# Changing a nanobody's interface with tRNA (adenine(22)-N(1))-methyltransferase

The surface this nanobody covers on tRNA (adenine(22)-N(1))-methyltransferase is a helical face that mixes charged and hydrophobic side chains, together with neighbouring loops. All structures and binding changes described here are computational predictions, not experimental observations.

Target sequence: MKLSERLQKIASLVTSNSTIADIGTDHGYIPIYLLRNNIINFAIAADINKGPLENAKKEVKANALQDKVDLRLGSGLKVIKKGEVEEVIIAGMGGVLISDIIRDSIEVAKSLNKMILQPMQSSSNLRKYLIDNGFSILDEVLVKEEFRIYEIIVAKYTGNQEFIEDEIYYEIGKKLIENKDPLLLELIDKRINEYKRVLHKIEGLSGDEIENKKVECMNKINKFEEMKKYAS

Starting nanobody: QLQLVETGGGLVKPGGSLRLSCVVSGFTLGSYMDAWVRQAPGKELEWVSDINENVNFIYYADSVKGRFTISTDNAKNTLYLQMSSLKPEDTAVYYCAREVWTDVTDETYWGQGTQVTVSS

This is the structural model for those sequences.
Amino acid sequence: MKLSERLQKIASLVTSNSTIADIGTDHGYIPIYLLRNNIINFAIAADINKGPLENAKKEVKANALQDKVDLRLGSGLKVIKKGEVEEVIIAGMGGVLISDIIRDSIEVAKSLNKMILQPMQSSSNLRKYLIDNGFSILDEVLVKEEFRIYEIIVAKYTGNQEFIEDEIYYEIGKKLIENKDPLLLELIDKRINEYKRVLHKIEGLSGDEIENKKVECMNKINKFEEMKKYAS
Amino acid sequence: QLQLVETGGGLVKPGGSLRLSCVVSGFTLGSYMDAWVRQAPGKELEWVSDINENVNFIYYADSVKGRFTISTDNAKNTLYLQMSSLKPEDTAVYYCAREVWTDVTDETYWGQGTQVTVSS
């Protein structure tokens, strides 16, 4: 079995010999990969929808892993008992939805040794939620498939709230800067271009809200251009 | 291919409400911004609203501000336009659109449109 670059990077962050849950599993590819390669010995694979879960059941059977995978139908972390697993994967979802899943099962989330989170968008909302609620961001990594850069965030509850001196660090994570991630400059450029496109959309408009947005976008562009200098 | 399909149009009385949906299917290669665009009979296209959640951007044309709300549901890959206090002047074909760009490409993908008619 060969995982996509995104799924392979996610799998690489799982601690060897840990117990895991894959939330919102798709065919069960990550748990099956980890089990086949003896990285782990047991996994929970959960999804809110029957279709993806039936696909996962077929793949588990095809790999003779029925005794090592527990398939659960349900919403987010609600299907996981506190302390039942050491690590979870929550991937392929929006950052706001990931935050909601954590919030709705906060005692489960606090019990985990590690959460491996891959938001499809709104990663700044997810970082802010984590930091505001006592989760520490342990690591971050970028992975690229075709023209899309995916953000992967590794977090754990510590009860400590990191000080964030500028909100731009919710948009571009500090761990990416510390690690000098090879995709970091490209991600910053994509963010700058998004703000520039907003400026283009509103350049002919007027009003207090419009002028405030123009100032905000220009400030963000300037800050991110400066970030490129010290992130290189 | 990236495809956009609008639903929820129809006939509604003045003062009424209507919710348009745009289901996006296929893979989006790059950064994007979503929009609702309308064309009234005999008129040019009017950009009604834009949204880009990555940069916390929402725009409304003055003609609809306070009456229309754009939103997304990423779990369903769906863009919405909630329309309220509808006026006969809101009668138009409504299109959803996704502007998609990379370093080297810039394309806009359009739905086929849904008719909204506001009439007594």

Numbering runs sequentially along each chain, without an antibody scheme. Each nanobody mutant is built on and compared with the reference, the best design so far.

## 1. Asn52 to Phe, Asp103 to Pro

Asn52 in CDR2 only grazes target Glu194, while Asp103 in CDR3 lies near the like-charged target Glu186. Predicted affinity rises, and this mutant becomes the reference.

Phe52 rests against target Glu194 and Val198, and Pro103 brushes target Phe147. Added packing, relief of repulsion, or both could explain the gain.

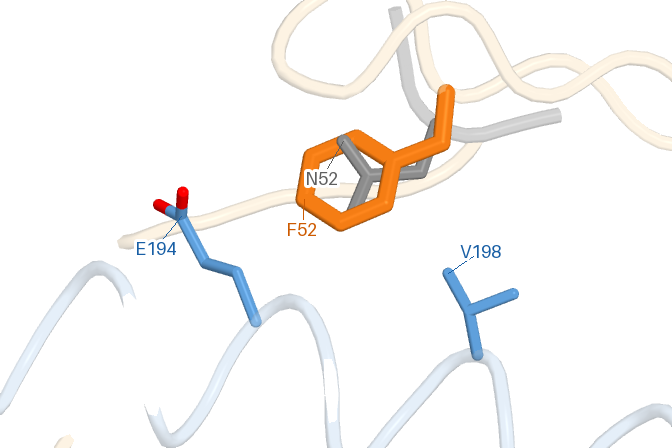
Asn52 to Phe, with the old side chain gray, the new one orange, and target Glu194 and Val198 blue. These views use one predicted model apiece and draw its polar contacts as dashes; the discussion ignores those that don't recur across predictions.

## 2. Asn54 to Asp

Asn54 in CDR2 hydrogen-bonds to the target's Glu194 and Ser122 backbone. The change is predicted to be neutral, so the reference stays.

Asp54 keeps the backbone bond but places a negative charge near Glu194. A side chain of similar shape apparently suffices despite that charge.

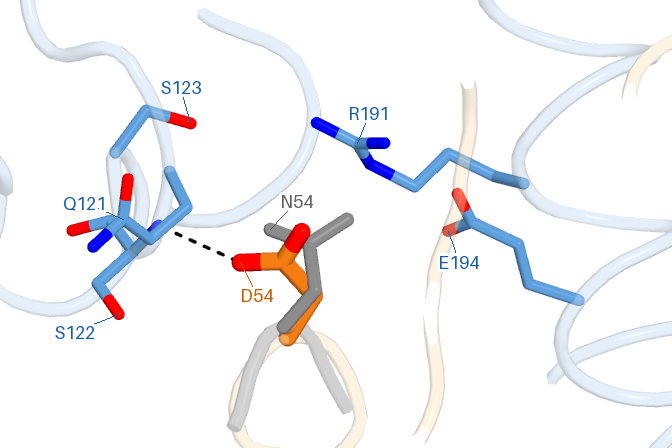
Asn54 to Asp beside target Ser122 and Glu194.

## 3. Asn54 to Tyr, Trp101 to Asp

Asn54 bonds to target Ser122 and Glu194, and Trp101 in CDR3 lies against target Arg197. Together the changes are predicted to impair binding severely, and both are dropped.

Tyr54 trades its hydrogen bonds for packing against Glu194, while Asp101 still touches Arg197. Binder Val55 loses its backbone bond to target Lys213, and binder Asp106 its salt bridge with Arg197. Extra bulk at 54 or the missing ring at 101 may be responsible.

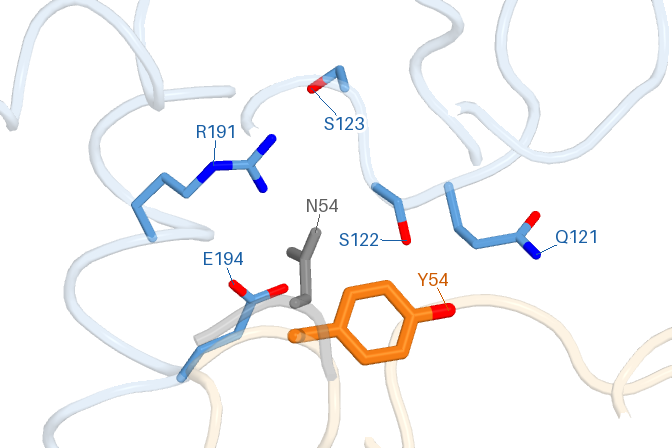
Asn54 to Tyr near target Ser122 and Glu194.

## 4. Asp106 to Glu

Asp106 in CDR3 forms a salt bridge with target Arg197. Predicted affinity is essentially unchanged, and the reference keeps Asp.

Glu106 preserves the bridge, although binder Glu99 loses its own to the same arginine. Either acid seems to fit.

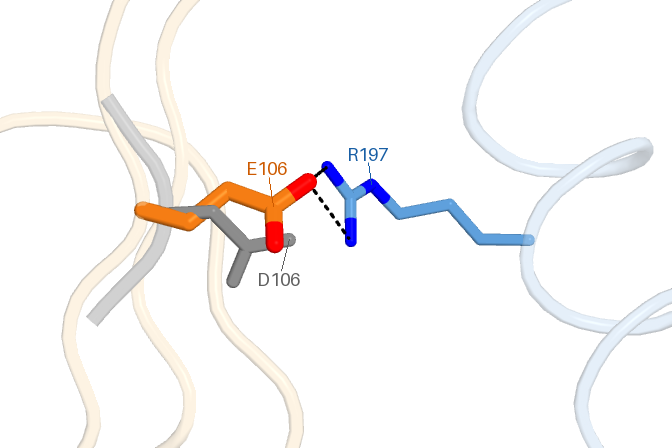
Asp106 to Glu beside target Arg197.

## 5. Leu29 to Phe, Ser31 to Arg

In CDR1, Leu29 leans on target Glu146 and Ser31 hydrogen-bonds to target Glu194. The pair is predicted to be strongly deleterious and is discarded.

The mutant cannot be placed reliably on the target, so no contacts explain the result. Both side chains grow, making crowding a possibility.

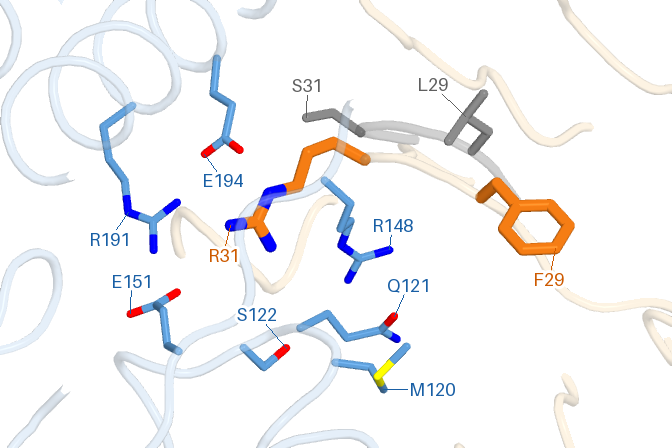
Ser31 to Arg and Leu29 to Phe, with target residues including Gln121, Arg148 and Glu194.

## 6. Gly30 to Asp, Asn56 to Trp

Gly30 in CDR1 scarcely reaches target Arg148, and the backbone of Asn56 in CDR2 bonds to target Lys213. Predicted affinity falls, leaving the reference in place.

Asp30 gains packing against target Arg148, a salt bridge with Lys190 and a bond to the Ile149 backbone. However, Trp56 only skims Lys213, and binder Asn54 and Val55 lose their bonds to target Ser122 and Lys213. The CDR2 losses may outweigh the CDR1 gains.

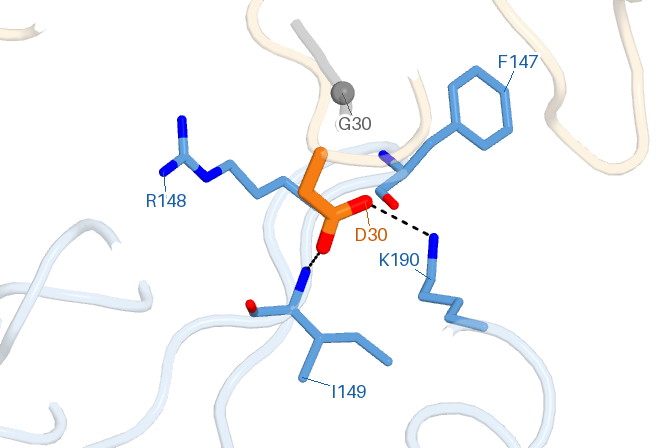
Gly30 to Asp near target Arg148, Ile149 and Lys190.

## 7. Ser31 to Ala, Trp101 to Leu

Ser31 bonds to target Glu194, and Trp101 rests on target Arg197. These changes are predicted to diminish binding greatly, and neither is kept.

Ala31 has no hydroxyl to offer Glu194, and Leu101 makes only glancing contact with Glu194 and Arg197. Binder Tyr32 gains contacts with target Gln121, apparently too little to offset the looser fit against the helix.

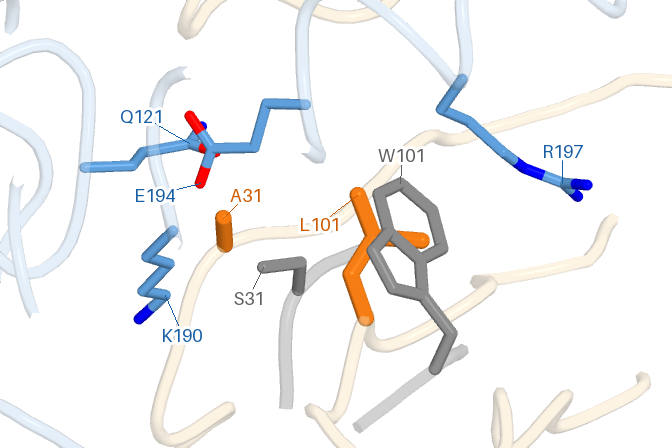
Trp101 to Leu and Ser31 to Ala beside target Lys190, Glu194 and Arg197.

## 8. Leu29 to Asp

Leu29 sits against target Glu146. The change is predicted to improve binding, and Asp29 joins the reference.

Asp29 contacts target Glu146 and Phe147 and hydrogen-bonds to the Phe147 backbone. Binder Phe27 and Ser31 gain packing, while Asn54 loses its bond to target Glu194. The new bond and packing plausibly outweigh repulsion from Glu146, so neighbouring charge alone would be a poor guide here.

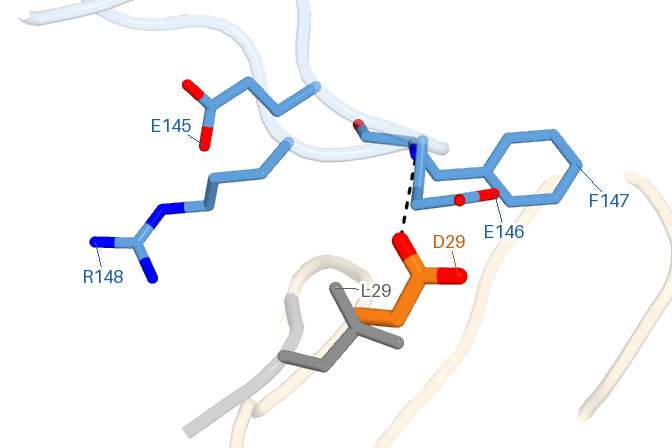
Leu29 to Asp beside target Glu146 and Phe147.

## 9. Phe27 to Tyr, Ser31 to Asn, Pro103 to Ala, Asp106 to Arg

In CDR1, Phe27 covers target Glu146 and Arg148, and Ser31 bonds to target Glu194. In CDR3, Pro103 meets target Phe147 and Asp106 pairs with target Arg197. Predicted affinity falls sharply, and the reference stands.

Tyr27 hardly touches Glu146, Asn31 contacts target Lys190 in place of Glu194, and Ala103 has no lasting contact. Arg106 bonds to target His200 but brings positive charge close to Arg197. Any of these losses could contribute.

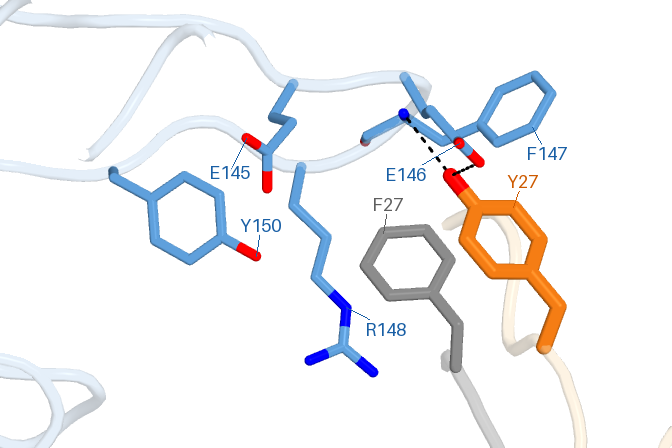
Phe27 to Tyr near target Glu146 and Arg148.

## 10. Trp101 to Asp

Trp101 spans target Glu194 and Arg197. On its own, this change is predicted to be deleterious, so Trp stays.

Asp101 touches Arg197 without forming a salt bridge and no longer packs against Glu194. Binder Glu99 also loses its bridge to Arg197. A broad aromatic surface seems to suit this site better than a charge opposite to the arginine's.

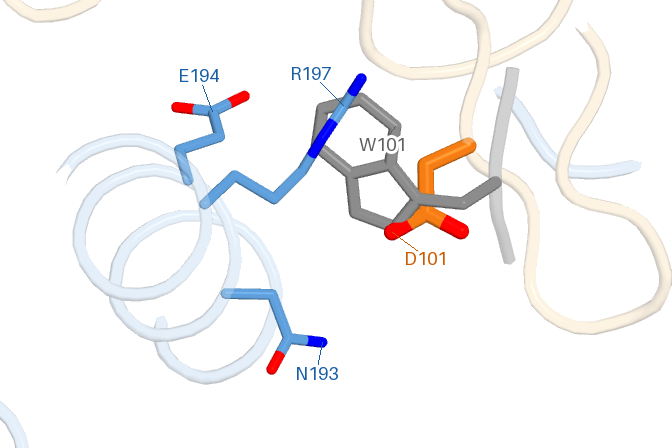
Trp101 to Asp beside target Glu194 and Arg197.

## 11. Val55 to Asn

Val55 in CDR2 nestles against target Tyr195, and its backbone bonds to target Lys213. A large fall in predicted affinity follows, and the change is rejected.

No dependable bound arrangement emerges, so the reason is uncertain. A short polar amide may be a poor substitute for hydrocarbon next to Tyr195.

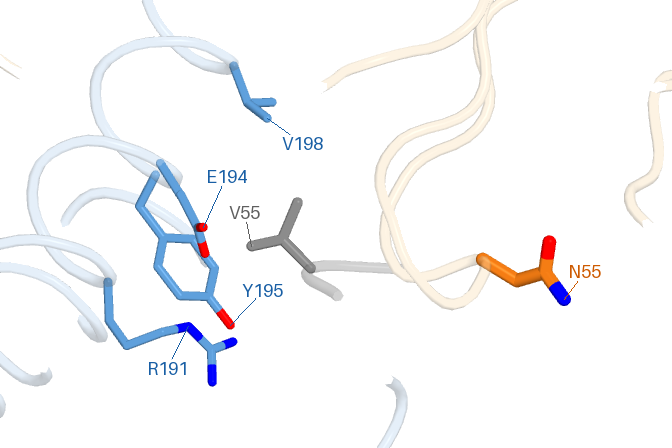
Val55 to Asn laid onto the earlier design's pose, near target Glu194, Tyr195 and Val198.

## 12. Phe27 to Tyr, Asp29 to Ser, Tyr32 to Trp, Val104 to Ser

Phe27 contacts target Glu146 and Arg148, and Asp29 bonds to the target's Phe147 backbone. Tyr32 in CDR1 grazes Arg148, while Val104 in CDR3 rests on Phe147. The set is predicted to impair binding and is not carried forward.

Trp32 packs against Arg148, but Tyr27 and Ser29 retain only faint contacts. Ser104 and binder Pro103 no longer pack against Phe147. Thinner coverage of this target segment is the likely cost.

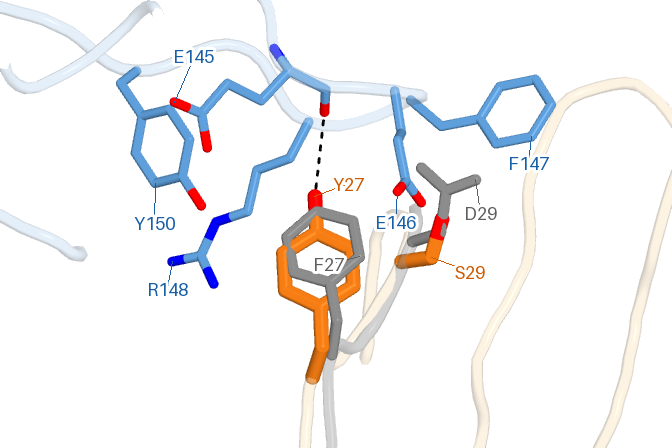
Phe27 to Tyr and Asp29 to Ser near target Glu146, Phe147 and Arg148.

## 13. Asn54 to Asp, Asp106 to Glu

Asn54 touches target Gln121 and bonds to the Ser122 backbone, and Asp106 pairs with target Arg197. The combination is predicted to be neutral, so the reference is retained.

Those contacts all survive, with Asp54 again near target Glu194. This agrees with the tolerance of each change alone.

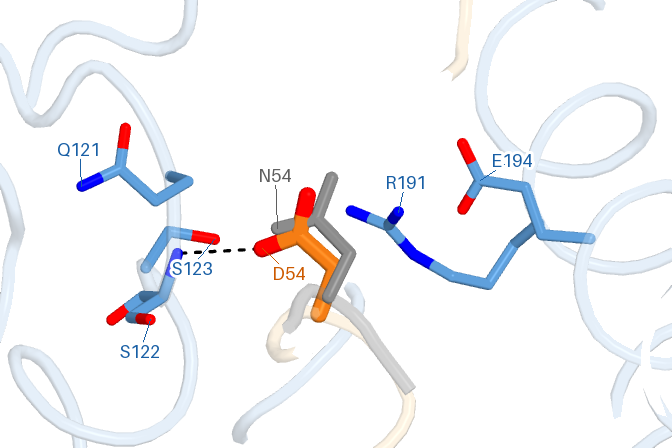
Asn54 to Asp beside target Gln121, Ser122 and Glu194.

## 14. Asp50 to Ser, Phe52 to Ile, Val55 to Lys, Asn56 to Leu

All these positions lie in CDR2. Asp50 forms a salt bridge with target Lys201, Phe52 covers target Glu194 and Val198, and Val55 meets target Tyr195. The backbones of Val55 and Asn56 bond to target Lys213. The changes are predicted to boost binding, and the mutant becomes the reference.

Lys55 forms salt bridges with target Glu171 and Glu194 while keeping the Tyr195 packing and Lys213 bond. Ser50 makes no steady contact, and Ile52 and Leu56 touch only lightly. The nanobody also shifts, bringing CDR1 against target Met120 and Gln121.

Unlike Asn, Lys may supply both a hydrocarbon stem for Tyr195 and a charge that reaches the acids. Its contribution cannot be separated from the other changes or the shift.

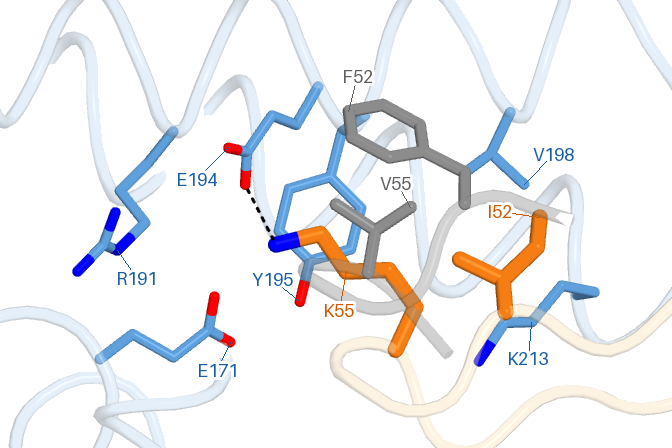
Val55 to Lys and Phe52 to Ile among target Glu171, Glu194, Tyr195, Val198 and Lys213.

## The best design

Mutant 14 is the best overall, with a confidently modelled interface and predicted binding far better than at the start. It carries Leu29 to Asp, Asp50 to Ser, Asn52 to Ile, Val55 to Lys, Asn56 to Leu and Asp103 to Pro.

Final nanobody: QLQLVETGGGLVKPGGSLRLSCVVSGFTDGSYMDAWVRQAPGKELEWVSSIIENKLFIYYADSVKGRFTISTDNAKNTLYLQMSSLKPEDTAVYYCAREVWTPVTDETYWGQGTQVTVSS

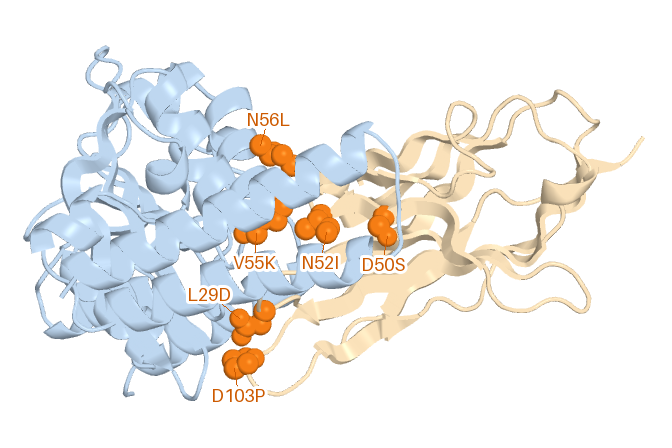
The final complex, with the target pale blue, the binder pale orange, and side chains that differ from the start as orange spheres.

## What this target wants from a binder

The predictions favor close coverage of the target helix bearing Glu194, Tyr195 and Arg197. On the binder, that means a broad aromatic at 101 and a side chain at 55 that packs against Tyr195, with Lys also reaching nearby acids. Asp or Glu serves at 106, and Asn or Asp at 54. Small, hydrogen-bonding Ser appears preferred at 31, though it is never changed alone.

Asp is favored over Leu at binder position 29, where it ends up engaging target Arg148 and Tyr150. Binder Pro103 rests on target Phe147. Binder Phe57 and Tyr59 cover the target's hydrophobic patch around Ile202, and binder Glu99 pairs with target Lys201, although no mutant tests these three positions.

The predictions argue against Asn at 55 and Asp at 101. With less certainty, because the evidence comes from combined changes, they also disfavor replacing Ser31, Tyr at 27 or 54, Leu at 101 and positive charge at 106. New contacts seem of little value when they cost CDR2 its backbone hydrogen bonding to target Lys213.